# Nanobody substitutions against a Micromonospora flavin reductase

The site on this flavin reductase from Micromonospora posed a problem of mixed chemistry. Its helices placed leucine, valine and methionine beside serine, threonine and aspartate, while the neighboring loops carried several arginines. A binder had to cover nonpolar surface and also accommodate polar groups that are costly to take out of water.

Target sequence: MPRPHPGSTHVYSRPAWRCRTCGAPWPCQPAKLRLLGEYKKDRLALSMYLGTLLDVAVSEVPADSGENLLERFVSWARPPRRPRY

The binder was a nanobody (VHH) of 120 residues.

Starting design: QVQLVESGGGLVQPGGSLRLSCAASGFTISTHPMTWVRQAPGKGPEWIAVIYPFGSTERTDSTKGRFTISRDNAKNTLYLQMTSLKPEDTALYYCAKYTLTEDDELKEYRGPGTQVTVSS

In silico complex, binder last:
Amino acid sequence: MPRPHPGSTHVYSRPAWRCRTCGAPWPCQPAKLRLLGEYKKDRLALSMYLGTLLDVAVSEVPADSGENLLERFVSWARPPRRPRY
Amino acid sequence: QVQLVESGGGLVQPGGSLRLSCAASGFTISTHPMTWVRQAPGKGPEWIAVIYPFGSTERTDSTKGRFTISRDNAKNTLYLQMTSLKPEDTALYYCAKYTLTEDDELKEYRGPGTQVTVSS
């Protein structure tokens, strides 16, 4: 499974899962844009990578946060269900 | 220990169907993303589909919607339903899960795979 370029900015920290560059909850908007660009030819590879991060984050983010980690980590990268005209 | 064991492969004619199974032990498949991967002789691995803990799925465009991932949580078993099989689908098929180590290294857990051979 391909992973993103290791020297990139806006990477996550563990166990906090905050952006190491801007401090926002990861993925921040710049991280999302970078990942979409790096994986533009292989959307399944991006989904698998984000799913792997989700699986790790579930064990590290407090269980009582109430946050939808699937939407935070994965759903933003899904293509639209409806085709555009 | 994490263990994955695939079954259901075999020899099939073009246009045929197969359902692959992946029996998991040592962890609960419904709480982890699970994937099917295939590898044809002399080629790199190709990721086919993923199913997430909430039941949503994604799949590769290369199979043109002919393959569907699913699971039975009560049996702790993952499935790949394959239809309209073609000779280019000939490969070793295995299920996998992935994690990151404490050193942030990607680690794969997979089974030994089940061979699918599509031949006229």
């Amino acid at each position: 499974m391909p992973r993103p370029h290791p020297g990139s900015t806006h990477v996550y920290s563990r166990p906090a899962w905050r952006c190491r560059t801007c401090g926002a909850p990861w993925p921040c908007q710049p991280a999302k844009l970078r990942l979409l660009g790096e994986y533009k030819k292989d959307r399944l590879a991006l989904s698998m990578y984000l799913g792997t991060l989700l699986d790790v984050a579930v064990s590290e983010v407090p269980a009582d946060s109430g946050e939808n980690l699937l939407e935070r980590f994965v759903s933003w990268a899904r293509p639209p269900r409806r085709p555009r005209y | 220990q994490v263990q994955l064991v695939e079954s259901g492969g075999g020899l099939v004619q073009p246009g045929g169907s197969l359902r692959l199974s992946c029996a998991a032990s040592g962890f609960t498949i419904s709480t982890h993303p699970m994937t099917w991967v295939r590898q044809a002789p002399g080629k790199g691995p190709e990721w086919i589909a993923v199913i997430y803990p909430f039941g949503s799925t994604e799949r590769t465009d290369s199979t043109k919607g002919r393959f569907t991932i699913s699971r039975d949580n009560a049996k702790n078993t993952l499935y790949l339903q394959m239809t309209s099989l073609k000779p280019e689908d000939t490969a070793l098929y295995y299920c996998a899960k992935y994690t990151l180590t404490e050193d942030d290294e990607l680690k794969e857990y997979r089974g030994p795979g089940t061979q699918v051979t599509v031949s006229s």

Residues are numbered sequentially along each chain, not by an antibody scheme. All structures and binding effects here came from computation, not measurement.

In the starting model, the binder's CDR1 residues H32 and P33 sat against target D55. In CDR2, Y52, F54 and E58 together covered target S47, L70, V74 and R78. CDR3 reached from the target's helical T52, L53 and V56 to its N-terminal loop, where binder D104 formed salt bridges with target R3 and R14. Framework W47 lay against target M1, P2 and M48. Each mutant was made from the current lead, initially this design, and compared with it.

## T101W

T101W in CDR3 likely disfavored complex formation, according to the prediction, and was dropped. The backbone of T101 had hydrogen-bonded to target R14. The tryptophan could not be placed reliably, so its contacts were unknown. A bulky indole may have disturbed the loop shape that presented this backbone to the arginine.

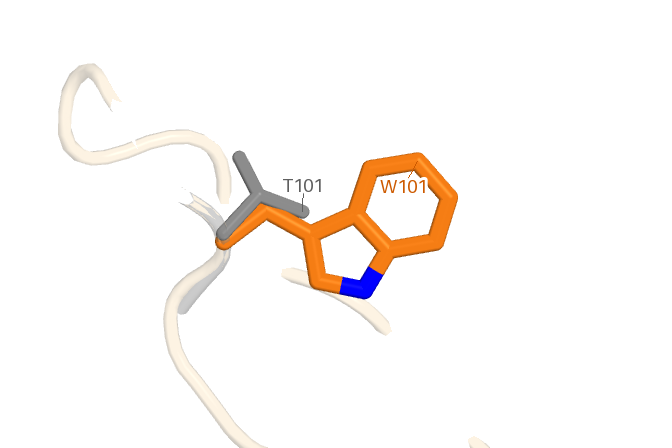
T101W, with the old side chain gray and the new one orange; target residues are blue in the close-ups, but none is near enough to appear here. These views use one predicted model apiece and draw its polar contacts as dashes; some don't hold up in repeat predictions, and the text doesn't count them.

## Y52F

Against the current lead, Y52F in CDR2 was predicted to bind far more strongly, and it became the new lead. Y52 had hydrogen-bonded to the backbone of target S47 and rested against target V74. F52 gave up that bond and packed against target S47, G51 and V74, while binder V50 gained contact with target L44.

The substitution removed only a hydroxyl. A plausible reading is that its hydrogen bond did not repay the cost of shedding water, or that it held the ring away from a better seat on the helices.

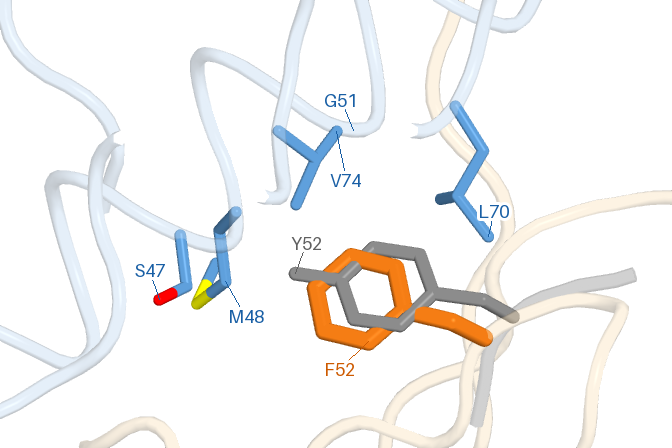
Y52F with target S47, M48, G51, L70 and V74.

## P53S

In silico, the P53S mutant's affinity declined sharply relative to the current lead, so proline stayed. Neither residue at this CDR2 position touched the target consistently. Elsewhere, binder F54 gained contact with target L54, and binder L106 with target Y49 and T52. Binder H32 lost its packing against target D55, and binder T101 its backbone hydrogen bond to target R14. Proline restricts the backbone, and these scattered changes suggested that releasing it altered how the nanobody sat.

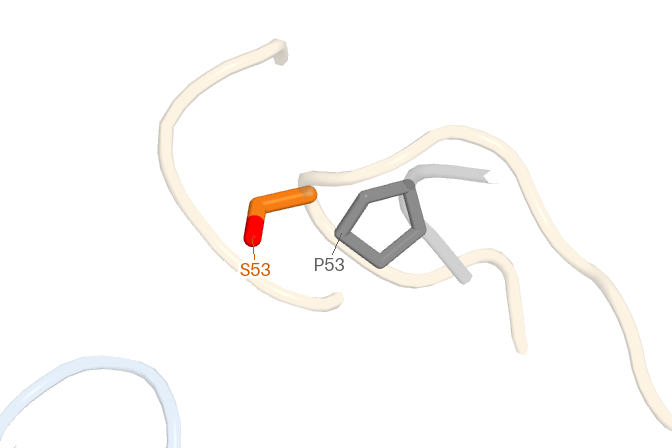
P53S, with no target residue near enough to be drawn.

## P33D

P33D in CDR1 produced much looser predicted binding than the current lead and was discarded. P33 had lain against target G51 and D55, whereas the model gave no dependable position for the aspartate. A carboxylate here would probably have been repelled by target D55 and poorly hydrated against the helix, although there were no contacts to confirm this.

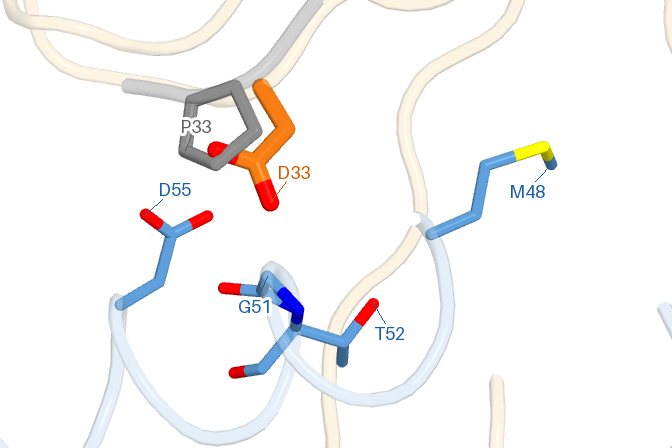
P33D with target M48, G51, T52 and D55.

## F54T

As modelled, F54T in CDR2 likely left complex formation about unchanged, and the current lead kept F54. Both phenylalanine and threonine packed against target L70. That a much smaller, partly polar side chain did as well suggested that the aromatic ring offered little net benefit here.

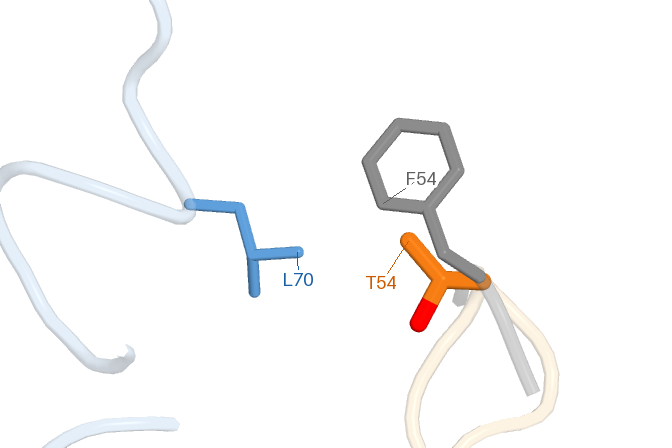
F54T beside target L70.

## K97N

K97N, at the base of CDR3, came out weaker in predicted binding than the current lead and was not kept. Neither lysine nor asparagine made a lasting contact with the target, so contacts did not explain the result. The lysine may have supported the loop or supplied a longer-range attraction to target D55.

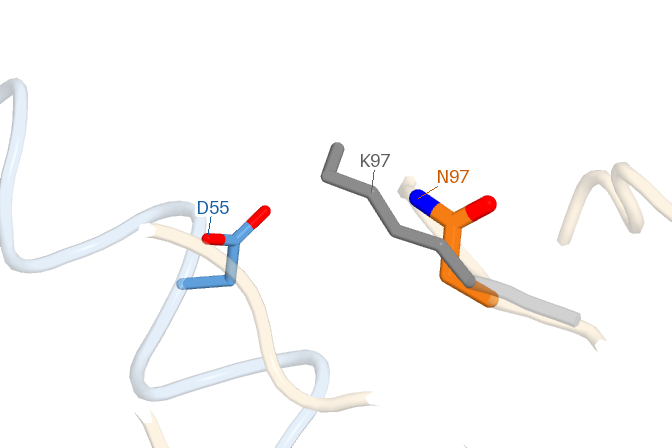
K97N with target D55.

## L100V

The computed affinity of the L100V mutant fell below that of the current lead, and leucine was retained. In CDR3, L100 had packed against target L53 and V56. Valine only grazed these residues, along with target Y12, R14 and T52. It is nonpolar like leucine but shorter by a carbon, and it probably lacked the reach to engage this hydrophobic patch.

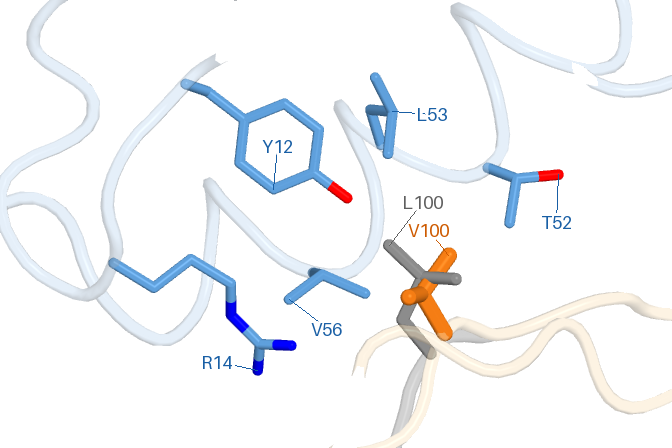
L100V with target Y12, R14, T52, L53 and V56.

## F54N

F54N in CDR2 produced tighter modelled binding than the current lead and was carried forward, giving Y52F+F54N. Asparagine kept the contact that phenylalanine had made with target L70, and binder F52 now reached L70 as well.

Removing the ring at position 54 may have made room for its neighbor. Size alone could not account for the gain, since threonine had brought none. Asparagine's greater polarity or its ease in adopting turn conformations may also have helped, but no new hydrogen bond to the target appeared.

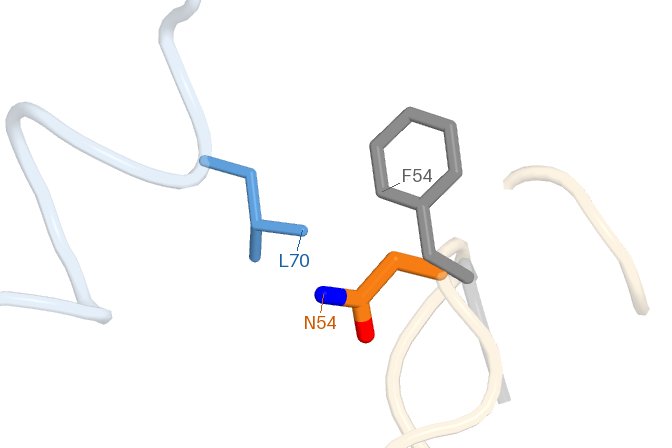
F54N beside target L70.

## P53S on Y52F+F54N

P53S, now next to N54, was again predicted to disfavor complex formation and was dropped. The loss was clear, though less severe than before. Neither proline nor serine held a steady target contact, and this time no contacts shifted elsewhere. The earlier rearrangements were therefore unlikely to be the whole explanation, while a role for proline in shaping CDR2 fitted both results.

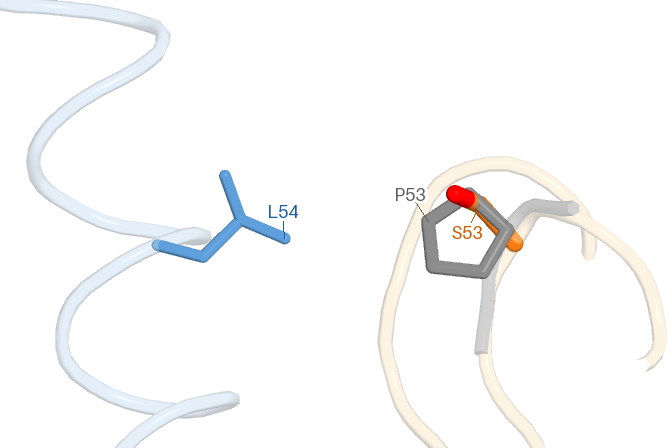
P53S with target L54.

## P33M

Set against the current lead, P33M in CDR1 was computed to bind more strongly, and the lead became P33M+Y52F+F54N. Proline had packed against target G51 and D55. Methionine kept G51, reached target M48 and made a backbone hydrogen bond to D55. Binder Y98 also gained contact with M48, while binder H32 lost its hydrogen bond to D55.

Unlike proline, methionine has a backbone NH to donate, and its flexible, nonpolar side chain can lie over the space that a glycine leaves on a helix. Aspartate also has that NH but had fared badly on an earlier lead, so the nature of the side chain probably mattered.

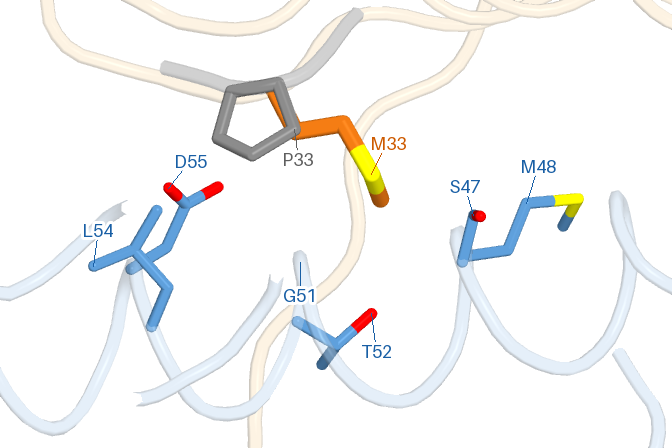
P33M with target S47, M48, G51, T52, L54 and D55.

## H32K

In silico, the H32K mutant's affinity was on par with the current lead, which kept histidine. Both side chains at this CDR1 position rested against target D55. Lysine formed no salt bridge despite the neighboring acid, perhaps because its flexible, charged tip was served equally well by water.

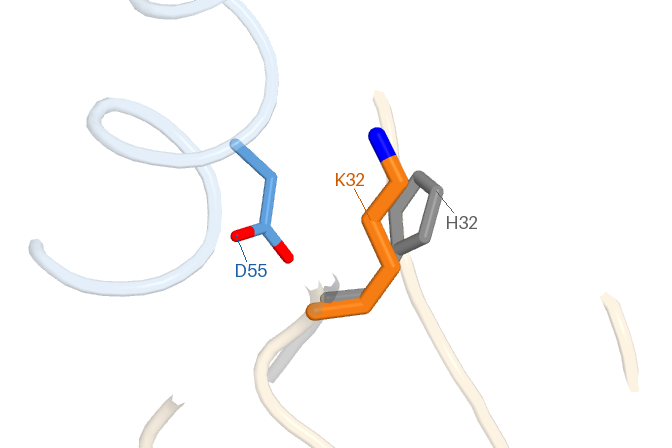
H32K beside target D55.

## V50Y

V50Y in CDR2 gave far looser predicted binding than the current lead and was rejected. V50 had packed against target L44 and M48. Tyrosine kept both and added packing and a hydrogen bond with target S47, but binder Y98 lost its contact with M48. The large ring may have crowded a space that suited valine, at a cost that the added contacts could not cover.

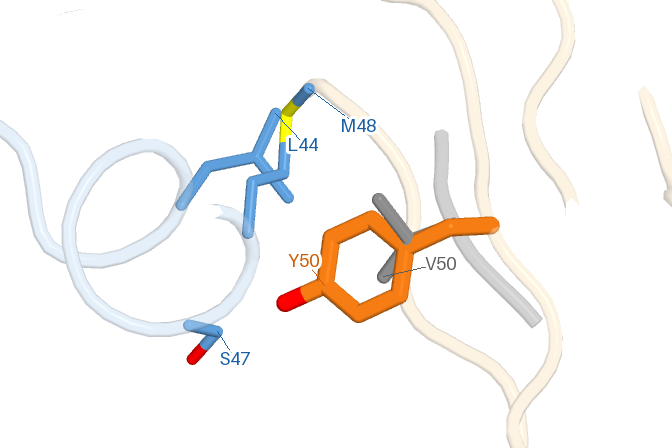
V50Y with target L44, S47 and M48.

## L106M

L106M in CDR3 was expected to leave complex formation essentially unaffected and was not adopted. Leucine had touched target M1, and methionine extended this to target R3 and T52. The wider contact may have been offset by the cost of ordering a more flexible side chain.

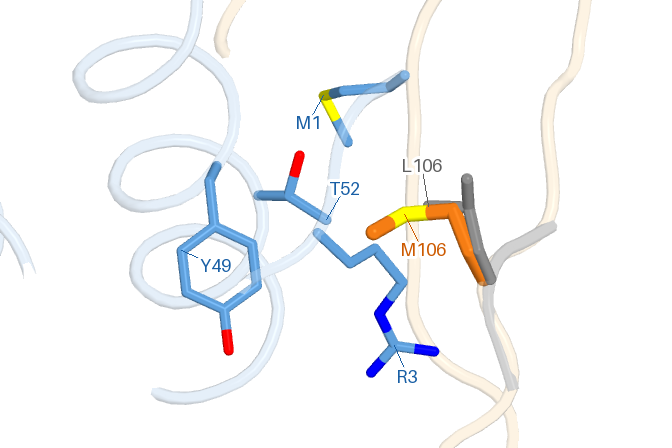
L106M with target M1, R3, Y49 and T52.

## F52Y

Versus the current lead, the CDR2 reversion F52Y was far weaker in predicted binding, so F52 stayed. Phenylalanine had packed against target S47, L70 and V74. Tyrosine kept L70 and V74, restored the hydrogen bond to the S47 backbone, and both packed against and hydrogen-bonded to target R78.

The exchange had now been modelled in both directions and in different backgrounds, each time strongly favoring phenylalanine. This supported the inference that placing a hydroxyl here cost more than its hydrogen bonds returned.

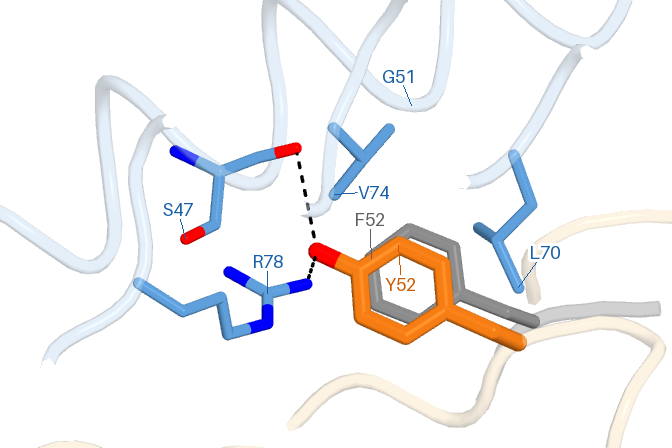
F52Y with target S47, G51, L70, V74 and R78.

## L100I

The modelled affinity of the L100I mutant roughly matched the current lead, and leucine remained in CDR3. By this stage L100 packed only against target V56. Isoleucine reached target T52, L53 and V56 and made a backbone hydrogen bond to target R14, while binder L106 gained target R3. However, binder D104 lost its packing against target Y12 and its salt bridge with R14, so gains and losses may have cancelled. Isoleucine branches as valine does, which pointed to short reach as the likelier problem with valine.

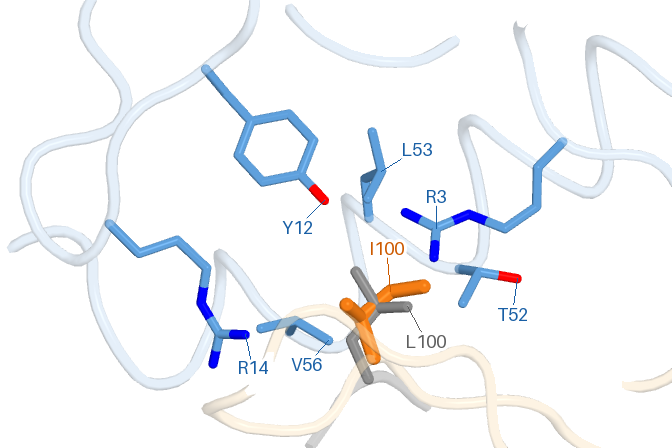
L100I with target R3, Y12, R14, T52, L53 and V56.

## E102R

E102R in CDR3 produced about the same computed binding as the current lead and was not carried forward. Glutamate and arginine each only brushed target R14. Reversing a charge in a close ion pair would normally be costly, so this position probably faced mostly solvent.

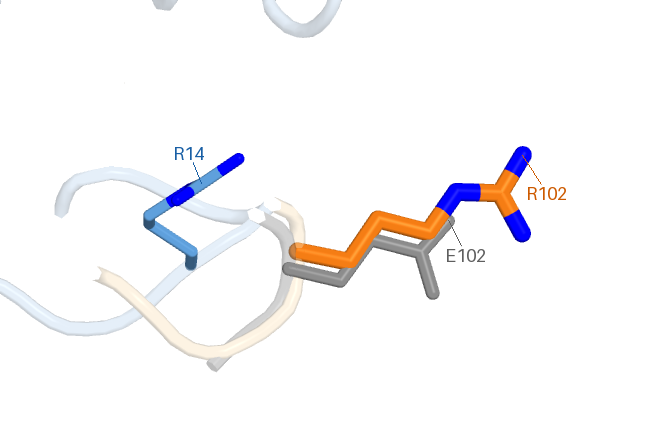
E102R with target R14.

## L106I

L106I in CDR3 likely made little difference to predicted complex formation, and the current lead stood. Isoleucine kept leucine's contact with target M1 and added target R3. Together with L106M, this suggested that the position accepted nonpolar side chains of similar size with little regard to shape.

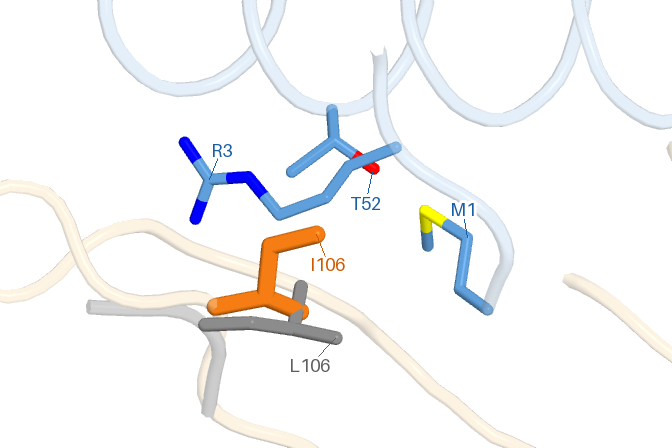
L106I with target M1, R3 and T52.

## The final design

The best design overall was P33M+Y52F+F54N. It was predicted to bind far better than the starting nanobody, and its interface was modelled with confidence.

Final sequence: QVQLVESGGGLVQPGGSLRLSCAASGFTISTHMMTWVRQAPGKGPEWIAVIFPNGSTERTDSTKGRFTISRDNAKNTLYLQMTSLKPEDTALYYCAKYTLTEDDELKEYRGPGTQVTVSS

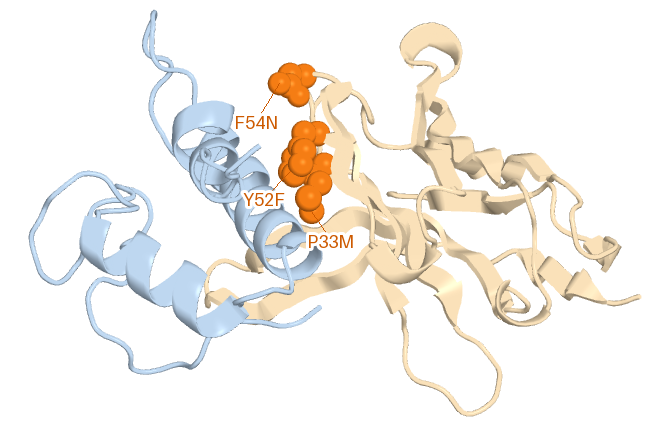
The final complex, with the target pale blue, the binder pale orange and the side chains of P33M+Y52F+F54N as orange spheres.

## What this target wants from a binder

The predictions favored well-fitted nonpolar side chains over the target's helices. The clearest preference was for phenylalanine at binder position 52, against target S47, L70 and V74. Methionine suited position 33, over target M48 and G51, with its backbone bonded to target D55. Compact valine suited position 50, beside target L44 and M48, and position 100 appeared to need the reach of leucine or isoleucine toward target V56. Next to target L70, asparagine was preferred at position 54 over phenylalanine, which threonine merely matched.

Binder W47 and Y98 added packing around target M48, E58 hydrogen-bonded to target S47, and D104 engaged target R3, Y12 and R14. These binder residues were never substituted, so their importance was inferred from contacts alone. Positions 32, 102 and 106 tolerated the substitutions tried.

The predictions disfavored tyrosine at binder positions 50 and 52, aspartate at 33, valine at 100, and tryptophan at 101, where the threonine's backbone bonded to target R14. They also favored keeping binder P53 and K97, although neither steadily touched the target. Extra hydrogen bonds were a poor guide to predicted affinity at this site, particularly when a tyrosine supplied them near target S47.